Scientist: The target is a bacterial aromatic-ring-hydroxylating dioxygenase.

Target sequence: MDALKSVTHDIYHEIEQTIYREARLICEENLREWIDTLIDKDILYQAVNRQLRFRKDNRYTGKDSTYSLNENYYYLEMRVRQSESPMQWTADPREIVRHFINNMEVYEGEKPGEYRVFTNCLVVRNRRIYEEMTYSYSRKDIWRRDGNGQLRLLHRLCDIDERFVTGKNLNFML

Starting minibinder: GMLDYARMQLEQREKLARFYREQLRKDPSFTPRDVMRLFFKEVREFMEEHGEKVDPEEERRFMEEVLAEFEEQLKQL

Colleague: Every structure and change in binding here is predicted, not measured.

Scientist: What does E42→Y, in the binder's third helix, do?

Colleague: It is disfavored by the calculation. The glutamate hydrogen-bonds to target S85 and rests against M87, whereas the tyrosine variant cannot be placed reliably. Perhaps the bulky ring fits poorly. The starting design remains our reference, the best so far, on which the next trial builds.

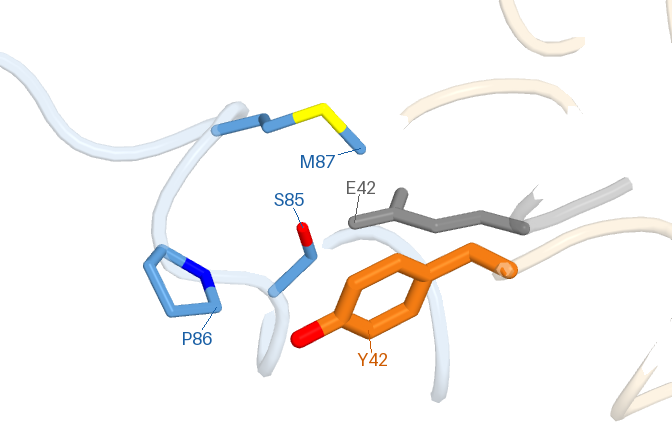
E42→Y beside target S85, P86 and M87, with the old side chain gray, the new one orange and target residues blue. Here and below, any dashes link polar atoms that lie close in one sampled model; some don't hold up in repeat predictions, and the text doesn't count them.

Scientist: And L10→H + E11→A, in the first helix?

Colleague: The calculation is indifferent, so neither is kept. Histidine lies against target K168, which leucine only grazes. Alanine removes an acid near target E95 but gives up a hydrogen bond to N169, and binder M8 loses its packing against target M78 and R79. Gains and losses may cancel.

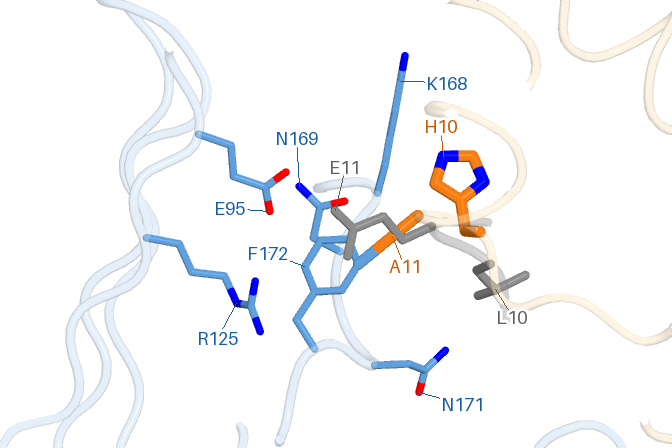
L10→H + E11→A, with target E95, K168, N169 and F172.

Scientist: How about F46→I, in the third helix?

Colleague: The calculation disfavors it, and phenylalanine stays. Its ring lies across Y74, E77, M78 and R81 on a target helix. With isoleucine, no dependable arrangement emerges. A smaller, branched side chain probably cannot cover that surface.

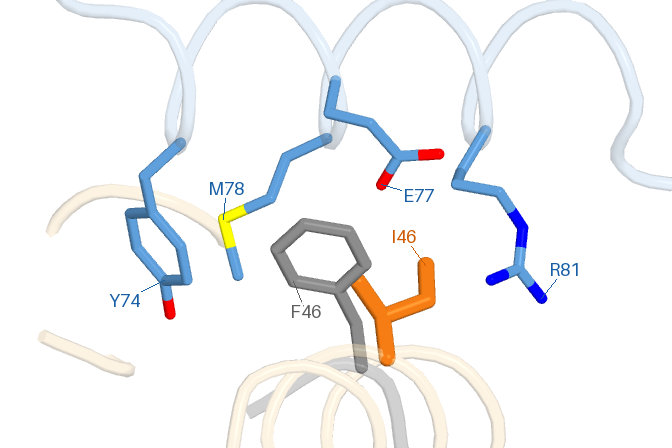
F46→I facing target Y74, E77, M78 and R81.

Scientist: What comes of Y5→L, in the first helix?

Colleague: That is favored and becomes the reference. Tyrosine sits against target M78 and Q82, while leucine nestles among Y74, Y75 and M78. Those aromatic and methionine side chains offer a hydrophobic patch that plausibly suits leucine. Elsewhere, binder R13 gains packing against target K168, and binder E11 loses its packing against target N169.

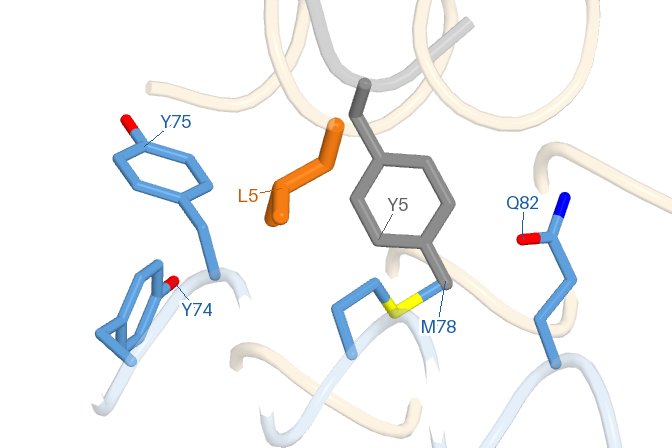
Y5→L among target Y74, Y75, M78 and Q82.

Scientist: Next is F19→N + E52→V, in the second helix and a loop.

Colleague: The pair is strongly disfavored and dropped. In the reference, binder F19 leans on target M87, and binder E52 both packs against and hydrogen-bonds to target Y74. The variant has no trustworthy placement. Losing either the hydrophobic ring or the hydrogen-bonding group could matter, but this trial cannot separate them.

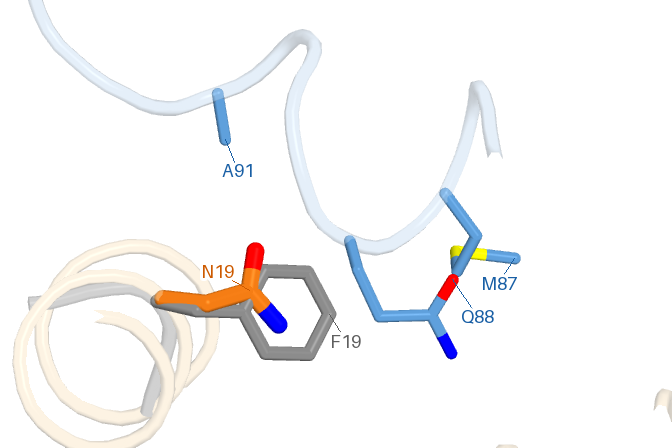
F19→N laid onto the earlier design's pose, near target M87, Q88 and A91.

Scientist: What about Q12→N + K15→N, in the first loop and second helix?

Colleague: The calculation favors them, and both carry forward. The old residues hardly reach the target. Now N12 hydrogen-bonds to target Q82 and N169, while N15 packs against target Q88 and hydrogen-bonds to its backbone. Binder R18 also settles against target A91, though R13 loses its packing. The shorter side chains seem to position their polar groups well, but neither earns the credit alone.

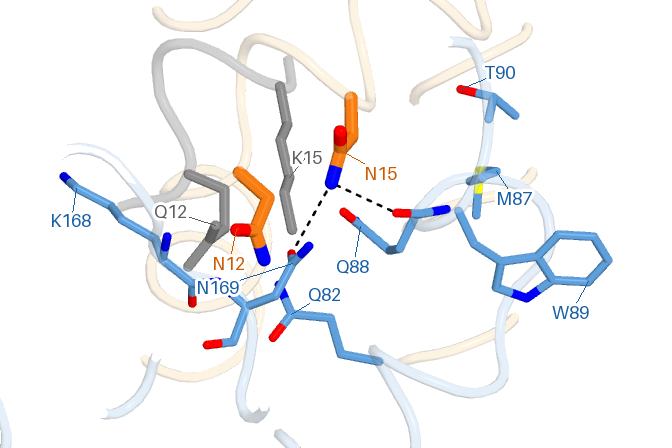
Q12→N + K15→N, with target Q82, Q88 and N169.

Scientist: And Q9→W + E22→R, in the first and second helices?

Colleague: This pair is favored, giving a new reference. Glutamine contacts target M78 and Q82. Tryptophan extends that coverage to S85, M87 and Q88, and its backbone hydrogen-bonds to Q88 instead of Q82. Binder E42 trades target S85 and M87 for a salt bridge with R81, which binder E45 also engages. Position 22 only brushes target A91 either way, so the broad indole ring is the likelier contributor, although it is not tested alone.

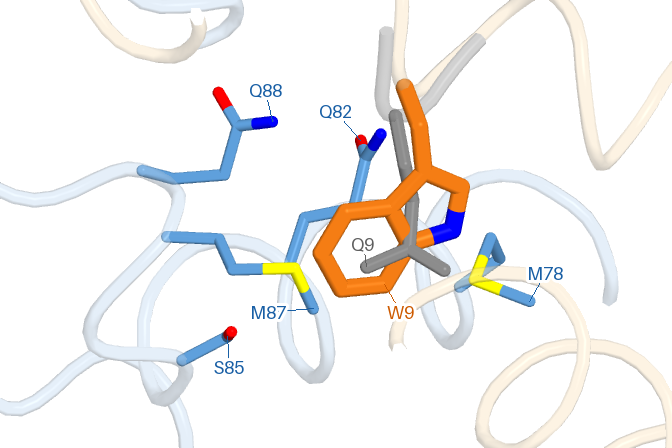
Q9→W alongside target M78, Q82, S85, M87 and Q88.

Scientist: How does W9→S + E14→L, in those same helices, fare?

Colleague: It is disfavored, so the reference holds. Serine keeps none of tryptophan's steady contacts, and binder E42 and E45 lose their salt bridges to target R81. Binder E14 only skims target K168, and leucine finds no lasting partner. That suggests the missing ring is the main cost.

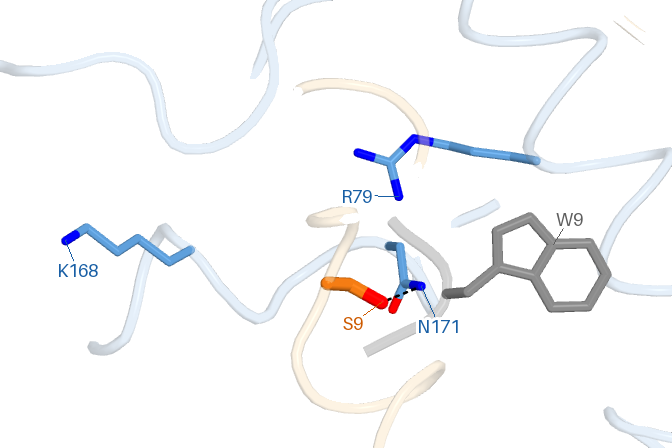
W9→S, with the old binder laid onto the new pose and target R79, K168 and N171 drawn.

Scientist: What happens with R7→K + F46→V, in the first and third helices?

Colleague: The calculation strongly disfavors it, and neither is retained. Position 7 has no stable target contact before or after. Valine still reaches target M78 and R81 but misses Y74 and E77, and binder L5 loses target Y74 and Y75. Shrinking residue 46 may loosen this whole hydrophobic cluster.

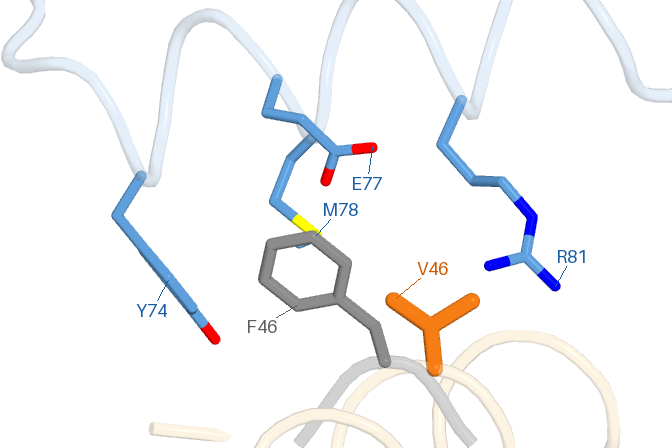
F46→V opposite target Y74, E77, M78 and R81.

Scientist: And E11→T + E14→A, on either side of the first loop?

Colleague: They are heavily disfavored and set aside. In the reference, binder E11 forms a salt bridge with target R79, which threonine merely rests against. Position 14 stays marginal. The binder shifts, its M8 losing contacts with target R79 and Q82, and its W9 with target S85. The contacts do not reveal which substitution causes the shift.

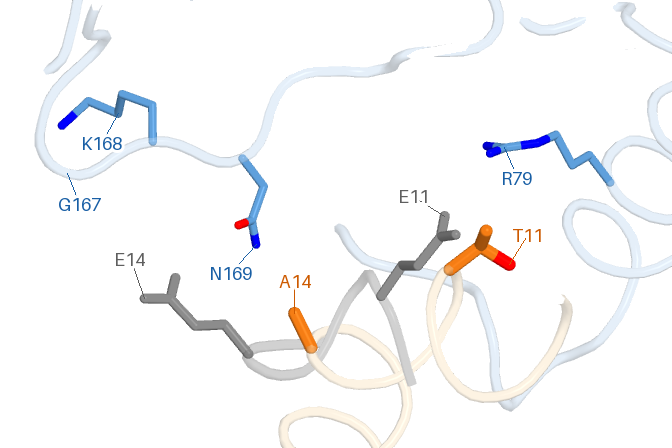
E11→T + E14→A near target R79, K168 and N169.

Scientist: What of R22→Y + F46→Y?

Colleague: That is disfavored, leaving the reference unchanged. Y46 keeps phenylalanine's packing and adds a hydrogen bond to the backbone of target Y74, while Y22 loses a faint contact with target A91. Meanwhile, binder W9 and N15 stop packing against target Q88, and W9 loses its backbone hydrogen bond there. Those losses may outweigh the new bond, and either substitution could be responsible.

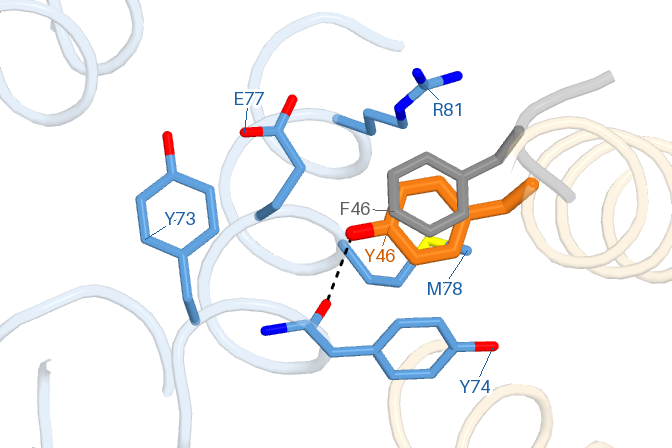
F46→Y with target Y74, E77, M78 and R81.

Scientist: How about N15→D + Q76→N, the latter in the fourth helix?

Colleague: The calculation sees little difference, so we keep the reference. Aspartate exchanges target Q88 for packing against T90 and a salt bridge with R127, while binder W9 also loses target Q88. Binder position 76 makes no steady contact in either form. The new charge pair may compensate for what is lost.

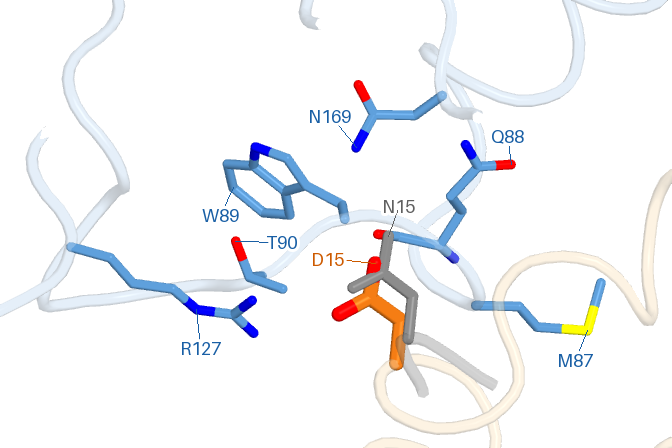
N15→D near target Q88, T90 and R127.

Scientist: And L16→Q + F46→L, in the second and third helices?

Colleague: Those are strongly disfavored and discarded. Binder L16 packs against target M87, whereas polar glutamine scarcely meets it. Leucine at 46, like valine, misses target Y74 and E77. Binder W9 loses target Q88 too, and new contacts between binder R22 and target T90 do not rescue the design. Thinning two hydrophobic contacts together could explain the large penalty.

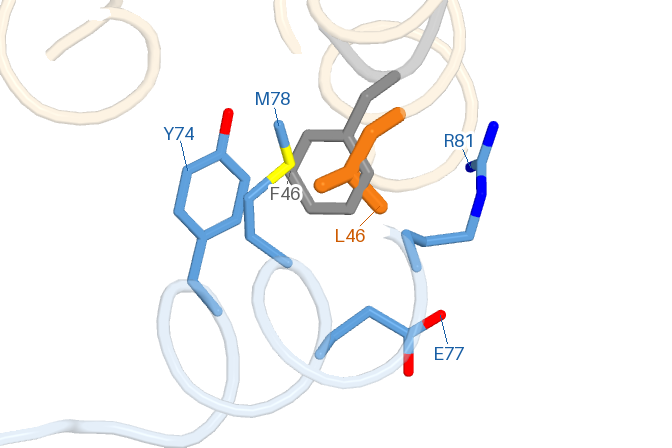
F46→L beside target Y74, E77, M78 and R81.

Scientist: What does W9→N + E52→V give?

Colleague: It is disfavored by a wide margin, and the reference stands. Asparagine holds none of tryptophan's contacts, and valine still touches target Y74 but cannot hydrogen-bond through its side chain. The binder moves, with its D4 and R7 finding new partners while its L5 leaves target Y74, Y75 and M78. Both substitutions may remove contacts that hold the binder in position.

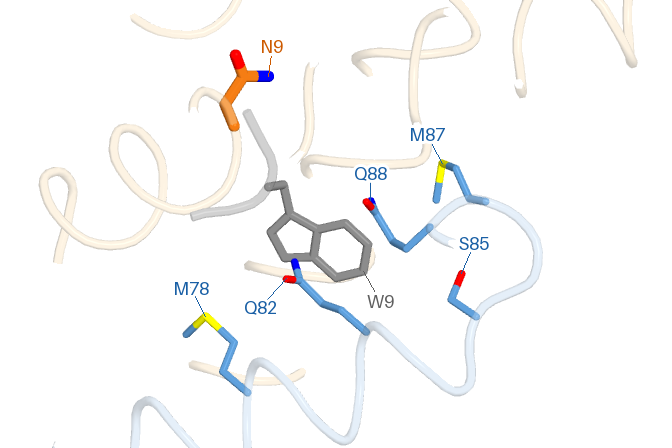
W9→N with target M78, Q82, S85, M87 and Q88.

Scientist: And D4→E + F39→V, in the first and third helices?

Colleague: The calculation favors this pair, which becomes the reference. Aspartate only grazes target Y75, but glutamate, one carbon longer, hydrogen-bonds to it. Valine preserves phenylalanine's contact with target M87, so a ring seems unnecessary at 39. Binder N15 also gains a hydrogen bond to target Q88. The added reach may help, though the two effects are not separated.

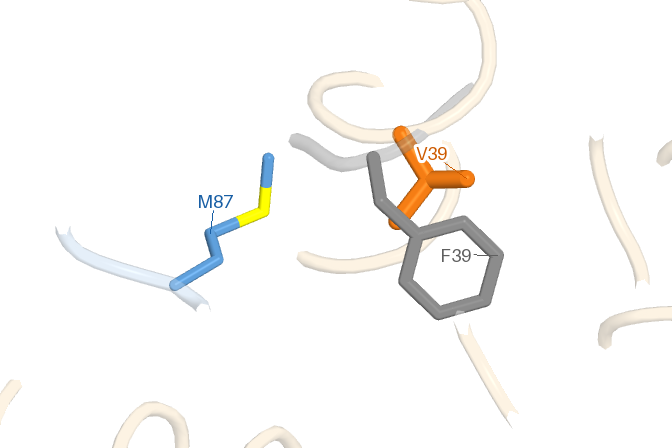
F39→V next to target M87.

Scientist: What does E11→Y do?

Colleague: It is neither favored nor disfavored, so glutamate stays. Tyrosine gives up the salt bridge with target R79 and only brushes R79 and K168. That bridge therefore looks dispensable, and its loss alone is unlikely to explain the result for E11→T + E14→A.

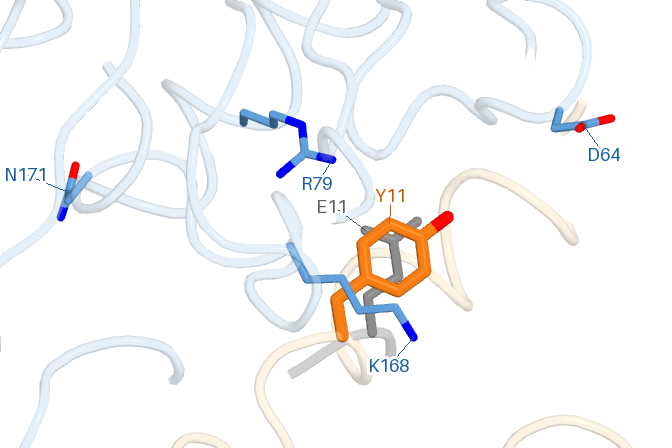
E11→Y near target R79 and K168.

Scientist: Which design comes out best overall?

Colleague: The one carrying D4→E + Y5→L + Q9→W + Q12→N + K15→N + E22→R + F39→V. The calculation strongly favors it over the start, and its interface is predicted with confidence.

Its sequence: GMLELARMWLENRENLARFYRRQLRKDPSFTPRDVMRLVFKEVREFMEEHGEKVDPEEERRFMEEVLAEFEEQLKQL

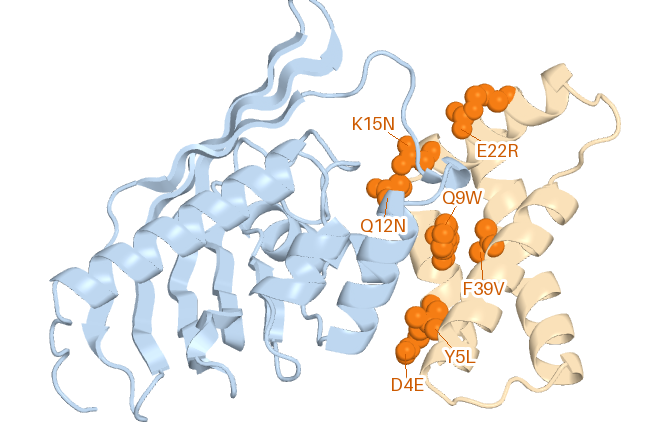
The whole final complex, with the target pale blue, the binder pale orange and side chains that differ from the start as orange spheres.

Scientist: So what does this target want from a binder?

Colleague: The predictions favor covering two hydrophobic patches. Around target Y74, Y75 and M78, they prefer leucine at binder position 5 and phenylalanine at 46, each supported by a single-substitution trial. Around target M87, the favored design places nonpolar L16, F19, L38 and V39, with its W9 spanning both patches.

Polar contacts surround these: binder E4 with target Y75, binder N15 with target Q88, binder E52 with target Y74, and binder E42, E45 and E49 with target R81. Binder position 11 appears more tolerant, and aspartate at 15 may serve as well as asparagine.

The predictions argue against tyrosine at binder position 42 and smaller aliphatic residues at 46. On the less direct evidence of paired substitutions, they also discourage small polar residues at 9, polar ones at 16 or 19, and valine at 52.